# Tuning a minibinder against a DUF1573 domain-containing protein

The target is a DUF1573 domain-containing protein from Bacteroidota.

Target sequence: MKSVLLALVLSLFTFNSNAQNKIGEITFDKDIIDYGNISTADSGVRTFTFTNTGDAPLTISKVKTSCGCTVPNYEKAAIMPGETGEIEVKYDTKRKGKFSKTLMVTSNASNKNVQLKIKGHITTDAVAINQ

Starting binder: DDYYYYFKKEGDEKYLYFYDGKNDIYYFFYYDGDDYFLFITYKEDGYDLEKAYPFEKKDDFIEFLKENDLYDVYLEYFA

Here is the predicted structure of the unmutated complex.
Amino acid sequence: MKSVLLALVLSLFTFNSNAQNKIGEITFDKDIIDYGNISTADSGVRTFTFTNTGDAPLTISKVKTSCGCTVPNYEKAAIMPGETGEIEVKYDTKRKGKFSKTLMVTSNASNKNVQLKIKGHITTDAVAINQ
Amino acid sequence: DDYYYYFKKEGDEKYLYFYDGKNDIYYFFYYDGDDYFLFITYKEDGYDLEKAYPFEKKDDFIEFLKENDLYDVYLEYFA
Repeated sequence: MKSVLLALVLSLFTFNSNAQNKIGEITFDKDIIDYGNISTADSGVRTFTFTNTGDAPLTISKVKTSCGCTVPNYEKAAIMPGETGEIEVKYDTKRKGKFSKTLMVTSNASNKNVQLKIKGHITTDAVAINQ
Repeated sequence: DDYYYYFKKEGDEKYLYFYDGKNDIYYFFYYDGDDYFLFITYKEDGYDLEKAYPFEKKDDFIEFLKENDLYDVYLEYFA
């Protein structure tokens, strides 16, 4: 009788300890997107895809860039464990030349700050016919 | 003009855009109320290249600024 009661109390204490260490983890399929060689008339929109590879809800609080030439868009709602999310980026393709830009993604994940990169080369309208 | 800047404080957030015209380097310093961030944009071989640094500890941010002759920026805008 007393030994069974002690075992029940001990099992209750051990049951509670495993629930306190859950955290999200953000894992991107690719952390760099190369636009390649494109023209000023081409779309500047690209998409980063990630998975919550942790065991708690994941929320992106911000995506920061250095200038208005690089505009991110992301889902504000929590991403559940095993679910995927997207970060869309629009680069201003009127800005001719070679570029490399960083998106700083901040979240409640264990990897709090993650860098994404876009790069490419934008020229005046594509020369299609002689090449 | 060799140098341009724009500083904005919005609640707990701080934004400093700084252009070094002598070296053709753009700096973006950002404090989000918790962490510090620095984006450095410069030209190399015809590229607009950018390096970005998150600093989750203030002392790491200060140390980086000291090592790069930017500690005056910390004292004026972020101290």

All structures and binding effects here, however plausible, are computed rather than measured.

## The binder's sheet and its edges

What does Phe28→Ile/Phe37→Leu/Glu50→Leu do to the starting binder? Phe28 lies against target Lys64, Thr65 and Ser66, and Phe37 against target Met104 and Asn113. Glu50 hydrogen-bonds to target Ser66, Ser100 and Thr102 and pairs with target Lys101.

Prediction: Strongly deleterious, with no reliable binding position. Smaller hydrophobic side chains and lost polar bonds may both contribute.

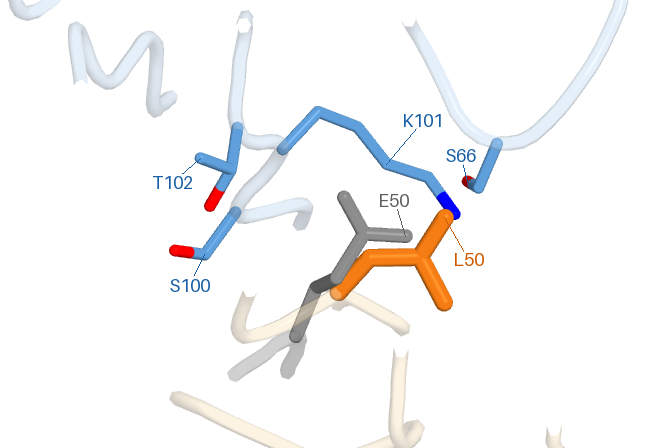
Glu50→Leu overlaid on the earlier pose (old side chain gray, new orange), with target Ser66, Ser100, Lys101 and Thr102 in blue. Only one of the repeated predictions is pictured each time, with dashes for its possible hydrogen bonds; the text counts only contacts that most of the models share.

What about Glu56→Tyr, at a loop residue that touches target Lys112 and hydrogen-bonds to target Asn113?

Prediction: This variant is expected to be a weaker binder. Tyr56 keeps the bond to Asn113 but leaves Lys112, and binder Asp35 loses its own bond to Asn113. Removing an acid beside a lysine may be costly.

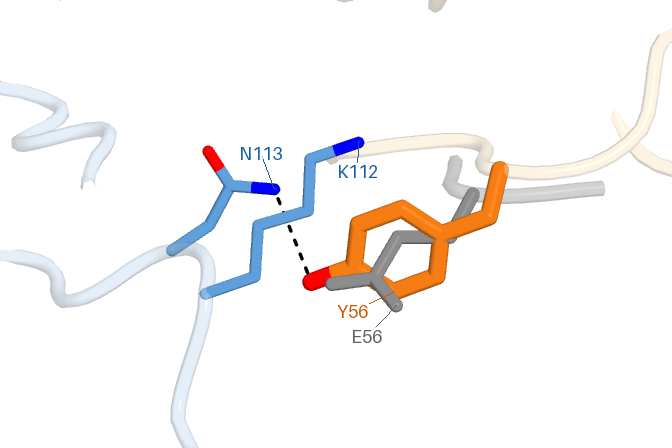
Glu56→Tyr with target Lys112 and Asn113.

How does Tyr47→Trp fare, where the tyrosine rests against target Lys98?

Prediction: Beneficial, making this the best design so far. Trp47 keeps that contact and reaches target Phe99 and Lys119, probably because its larger ring covers more nonpolar surface.

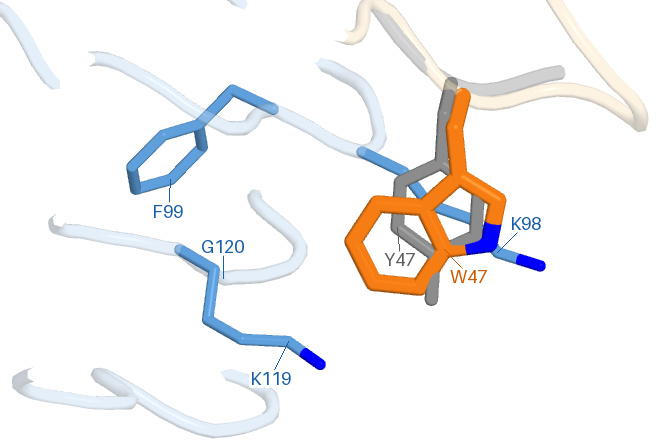
Tyr47→Trp with target Lys98, Phe99, Lys119 and Gly120.

## The patch around target Met104

With Trp47 in place, what follows from Phe37→Lys/Leu49→Ala/Ala52→Phe? Phe37 covers target Met104 and Asn113, and Leu49 grazes target Ser100. Ala52 sits against target Thr102, its backbone bonded to target Gln115.

Prediction: Computed affinity decreases sharply, and no dependable complex emerges. Lysine may suit the methionine patch poorly, and Phe52 may be too bulky.

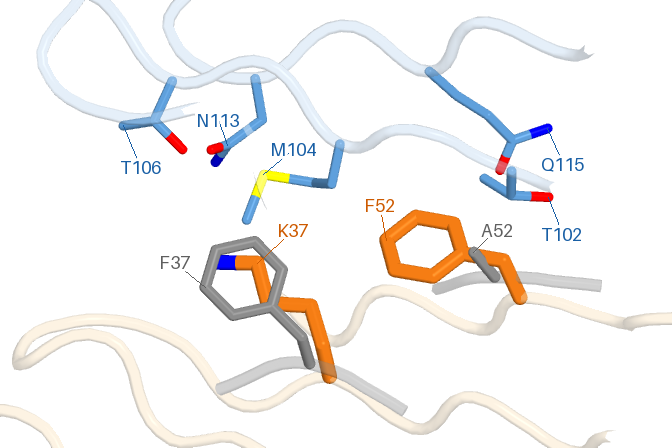
Ala52→Phe/Phe37→Lys with target Thr102, Met104, Asn113 and Gln115.

What happens with Tyr30→Gln/Phe37→Gly? Tyr30 leans on target Lys62 and Lys64, and Phe37 on target Met104 and Asn113.

Prediction: A much weaker binder is expected, and its placement is uncertain. Removing both rings probably strips away much of the sheet's packing surface.

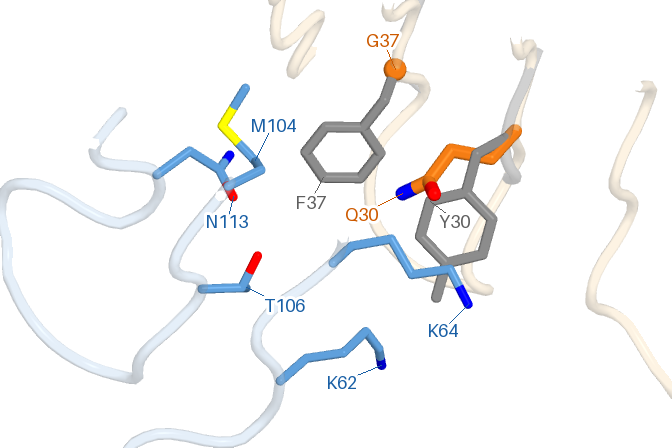
Tyr30→Gln/Phe37→Gly overlaid on the earlier pose, with target Lys62, Lys64, Met104 and Asn113.

## The strand pairing around target Ser100

How does Tyr17→Trp/Phe37→Leu/Glu50→Asn compare? Tyr17 brushes target Ser66, Phe37 covers target Met104, and Glu50 bonds with target Ser66 and the Ser100 to Thr102 stretch.

Prediction: Strongly deleterious, without a settled binding position. Losing the Phe37 ring and the Glu50 charge is a plausible cause, though Trp17 may contribute.

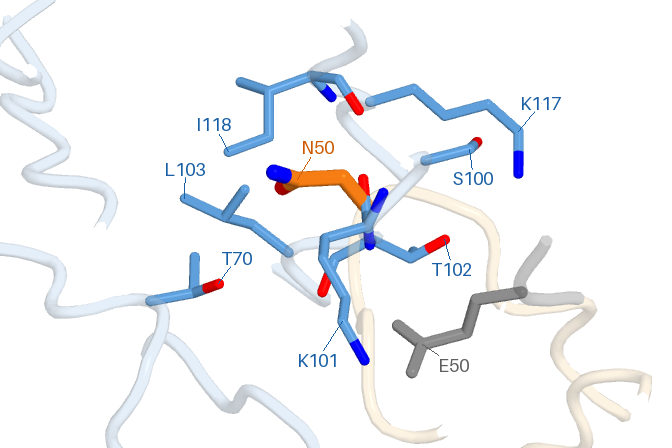
Glu50→Asn overlaid on the earlier pose, with target Ser100, Lys101 and Thr102.

What is the effect of Phe37→Asn/Thr41→Arg/Asp48→Asn? Phe37 meets target Met104 and Asn113, Thr41 skims target Ser66 and Lys101, and Asp48 pairs backbone to backbone with target Lys98 and Ser100.

Prediction: Modelled affinity decreases greatly, and the binder cannot be placed reliably. Besides losing a ring, it becomes less negative, which likely suits this lysine-rich surface poorly.

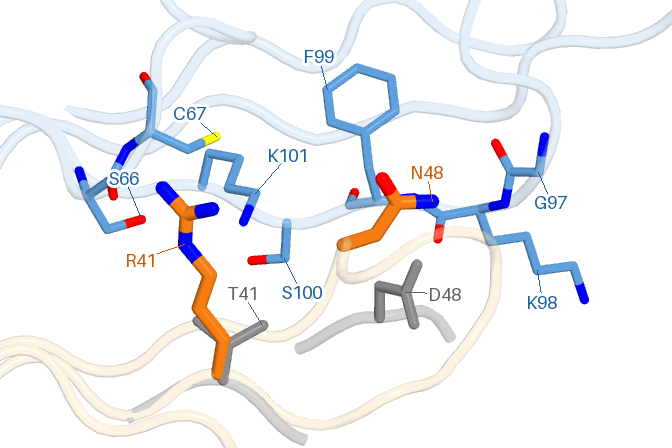
Asp48→Asn/Thr41→Arg overlaid on the earlier pose, with target Ser66, Lys98, Ser100 and Lys101.

And Tyr15→Asn/Glu50→Tyr? Tyr15 lies against target Lys64, while Glu50 bonds with target Ser66, Ser100, Lys101 and Thr102.

Prediction: This is expected to be a far weaker binder, with no convincing fit. Tyrosine may crowd a polar site that prefers an acid, although the two changes cannot be separated.

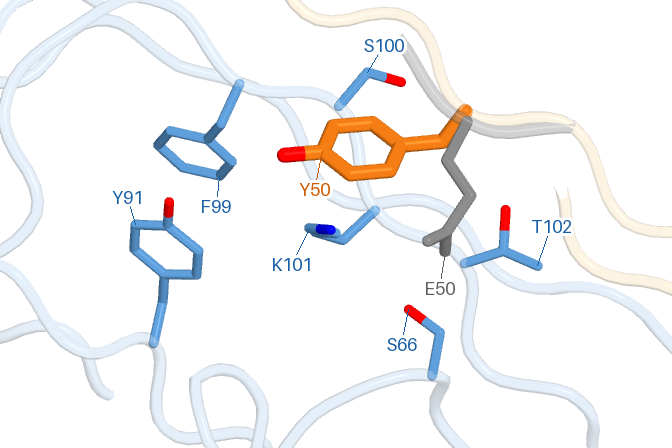
Glu50→Tyr overlaid on the earlier pose, with target Ser66, Ser100, Lys101 and Thr102.

What comes of Glu13→Asp/Ala52→Ser/Glu56→Phe? Glu13 forms a salt bridge with target Lys62, Ala52 contacts target Thr102 and Gln115, and Glu56 now only grazes target Lys112 and Asn113.

Prediction: Strongly deleterious. Ser52 hydrogen-bonds to both partners, but Asp13 loses the salt bridge, Phe56 makes no lasting contact, and binder Phe39 leaves target Thr102. Aspartate may be too short to reach Lys62 well.

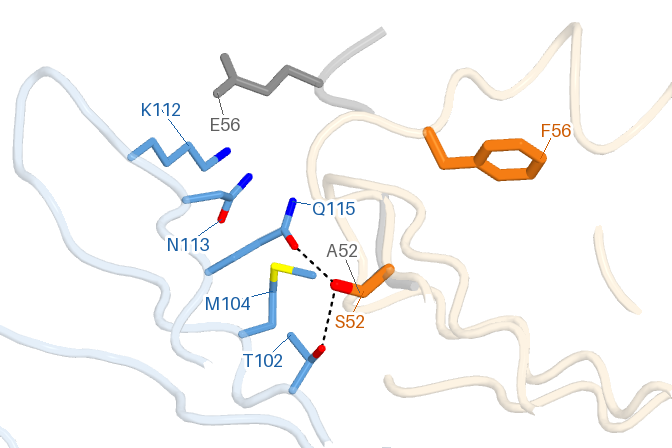
Ala52→Ser/Glu56→Phe with target Thr102, Lys112, Asn113 and Gln115.

How does Phe18→Tyr/Glu50→Asp fare? Phe18 has no lasting target contact, whereas Glu50 bonds with target Ser66, Ser100, Lys101 and Thr102.

Prediction: Computed affinity increases, and this becomes the best design so far. Tyr18 stays off the interface. Asp50 keeps the hydrogen bonds, adds another to Thr102 and nestles against Ser66, Lys101 and Thr102, though its salt bridge to Lys101 appears only in later models. A snugger fit of the shorter acid is the likely reason, but neither change is tested alone.

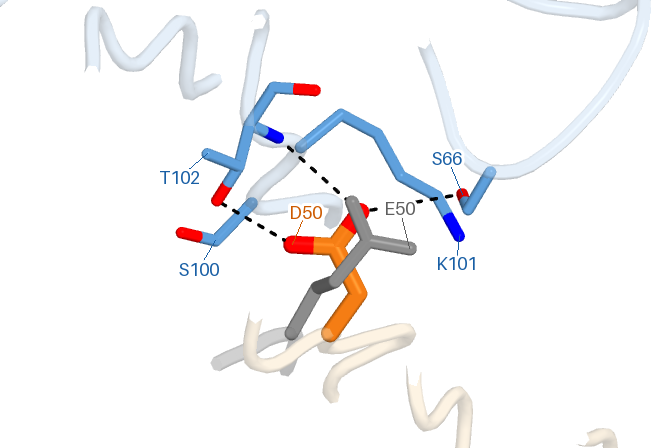
Glu50→Asp with target Ser66, Ser100, Lys101 and Thr102.

Further along this strand, what does Pro54→Arg do? The proline rests on target Met104 and Asn113.

Prediction: This single change is predicted to be strongly deleterious, leaving no trustworthy complex. A long, positive side chain probably cannot replace the compact ring, particularly near target Lys112.

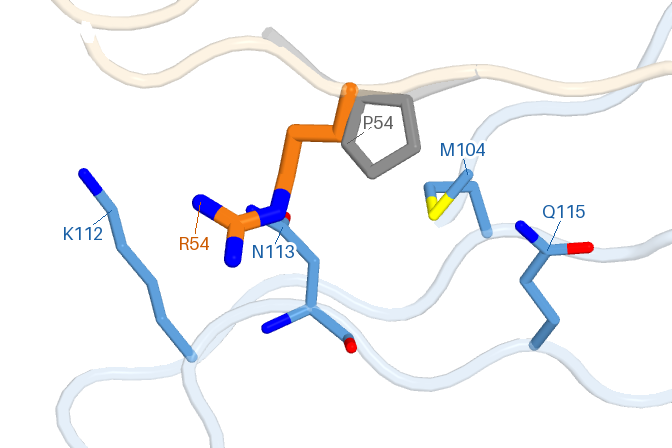
Pro54→Arg overlaid on the earlier pose, with target Met104, Lys112, Asn113 and Gln115.

## The surface around target Lys64 and Ser66

What about Phe28→Leu/Leu49→Thr? Phe28 now only brushes target Thr65 and Ser66, as Leu49 does target Ser100 and Lys101.

Prediction: Neutral, so the variant is set aside. Both replacements also touch the target lightly, suggesting that these side chains contribute little here.

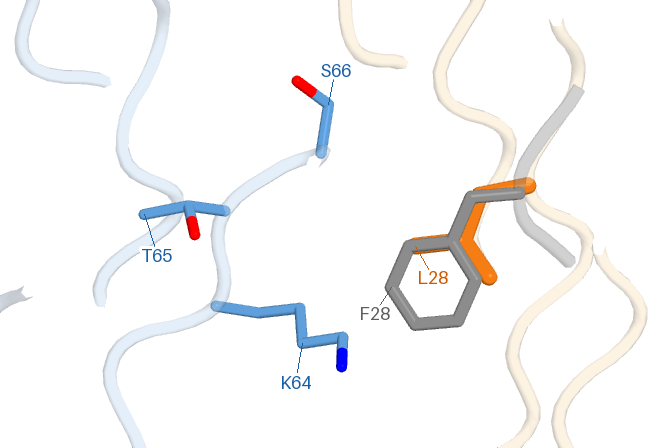
Phe28→Leu with target Lys64, Thr65 and Ser66.

What if those lightly touching residues change together with Tyr15, which now grazes target Lys64, giving Tyr15→Glu/Phe28→Leu/Leu49→Thr?

Prediction: A stronger binder is expected, and all three changes enter the best design so far. Glu15 forms a salt bridge with Lys64, while target Lys62 switches partners from binder Asp32 to Glu13. Since the other two changes are neutral together, the gain points to Glu15 and probably its charge pairing.

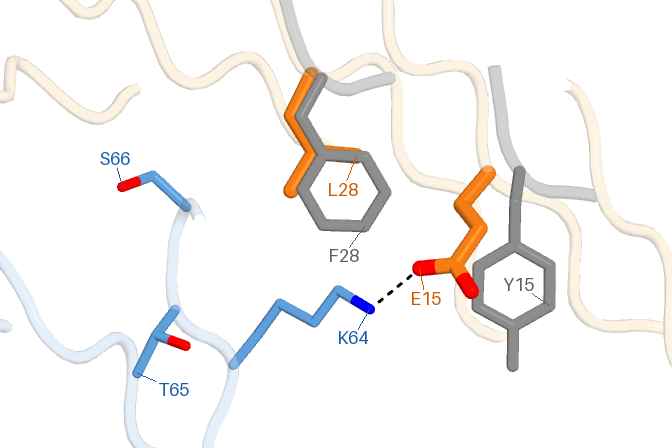
Phe28→Leu/Tyr15→Glu with target Lys64, Thr65 and Ser66.

How does Thr41→Asn/Glu76→Lys compare? Thr41 skims target Ser66 and Lys101, and Glu76 sits on a helix without lasting target contact.

Prediction: Modelled affinity is about unchanged, and neither change is kept. Asn41 hydrogen-bonds to both target residues, but binder Asp50 loses its salt bridge to Lys101, perhaps cancelling the gain.

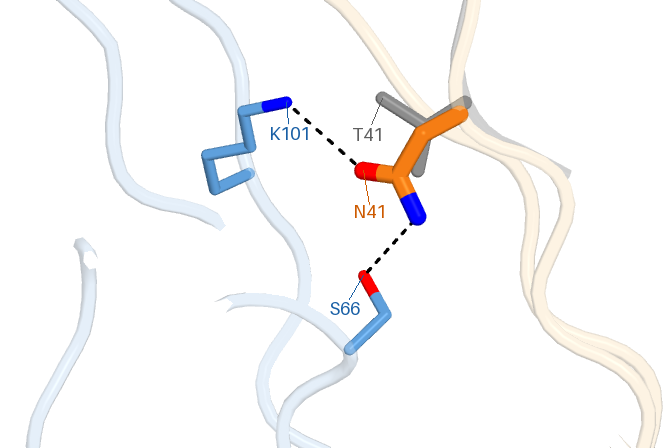
Thr41→Asn with target Ser66 and Lys101.

What follows from Phe39→Glu/Glu56→Asp? Phe39 spans target Lys64, Thr65 and Ser66, while Glu56 brushes target Lys112 and Asn113.

Prediction: Computed affinity decreases steeply. Glu39 retains only Ser66, and Asp56 has no lasting contact. Position 39 seems to need broad packing more than charge, though both changes may matter.

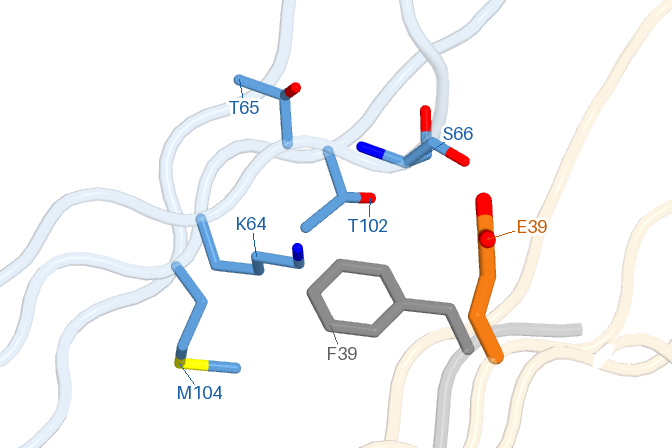
Phe39→Glu with target Lys64, Thr65, Ser66, Thr102 and Met104.

## The loop facing target Lys112

What does Asp34→Asn/Asp35→Glu do? Both aspartates form salt bridges with target Lys112, and Asp35 hydrogen-bonds to target Asn113.

Prediction: Neutral, and the variant is not kept. Asn34 loses its salt bridge, while Glu35 keeps both bonds and adds packing against Lys112, which may compensate.

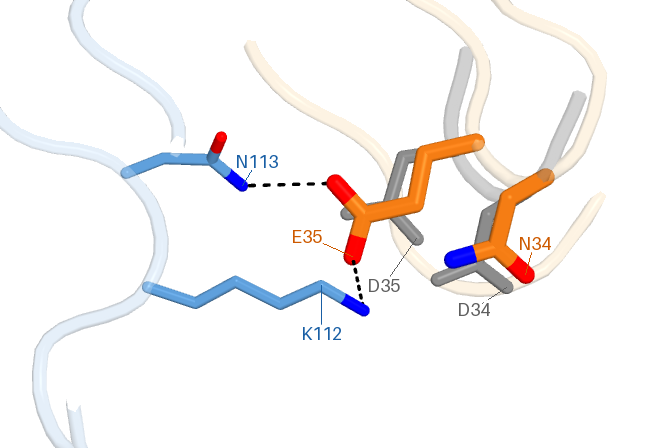
Asp34→Asn/Asp35→Glu with target Lys112 and Asn113.

## The whole interface

The best design overall carries Tyr15→Glu/Phe18→Tyr/Phe28→Leu/Tyr47→Trp/Leu49→Thr/Glu50→Asp. It is expected to be a much stronger binder than the start, with a confidently modelled interface.

Final binder: DDYYYYFKKEGDEKELYYYDGKNDIYYLFYYDGDDYFLFITYKEDGWDTDKAYPFEKKDDFIEFLKENDLYDVYLEYFA

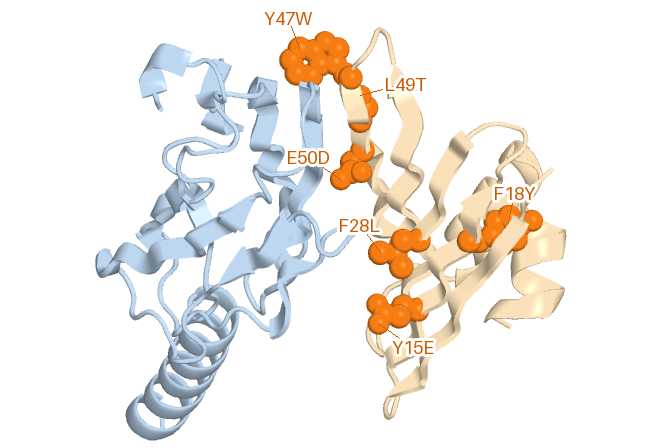
The final complex, with the target pale blue, the binder pale orange and the changed side chains as orange spheres.

The predictions favor a binder strand whose backbone, at positions 48 and 50, pairs with target Lys98 and Ser100. Along it they favor a large aromatic at 47, a short acid at 50, and compact Ala52 and Pro54. Beside it, binder Tyr30, Phe37 and Phe39 supply aromatic packing around target Lys64 and Met104. Acids answer the target's lysines: binder Glu13 meets Lys62, Glu15 meets Lys64, and Asp34 and Asp35 meet Lys112.

The predictions disfavor arginine at binder position 54 and, less severely, tyrosine at 56. Every variant that replaces Phe37 or Phe39, or removes the acid at 50, is also predicted to bind far more weakly, although each carries other changes too.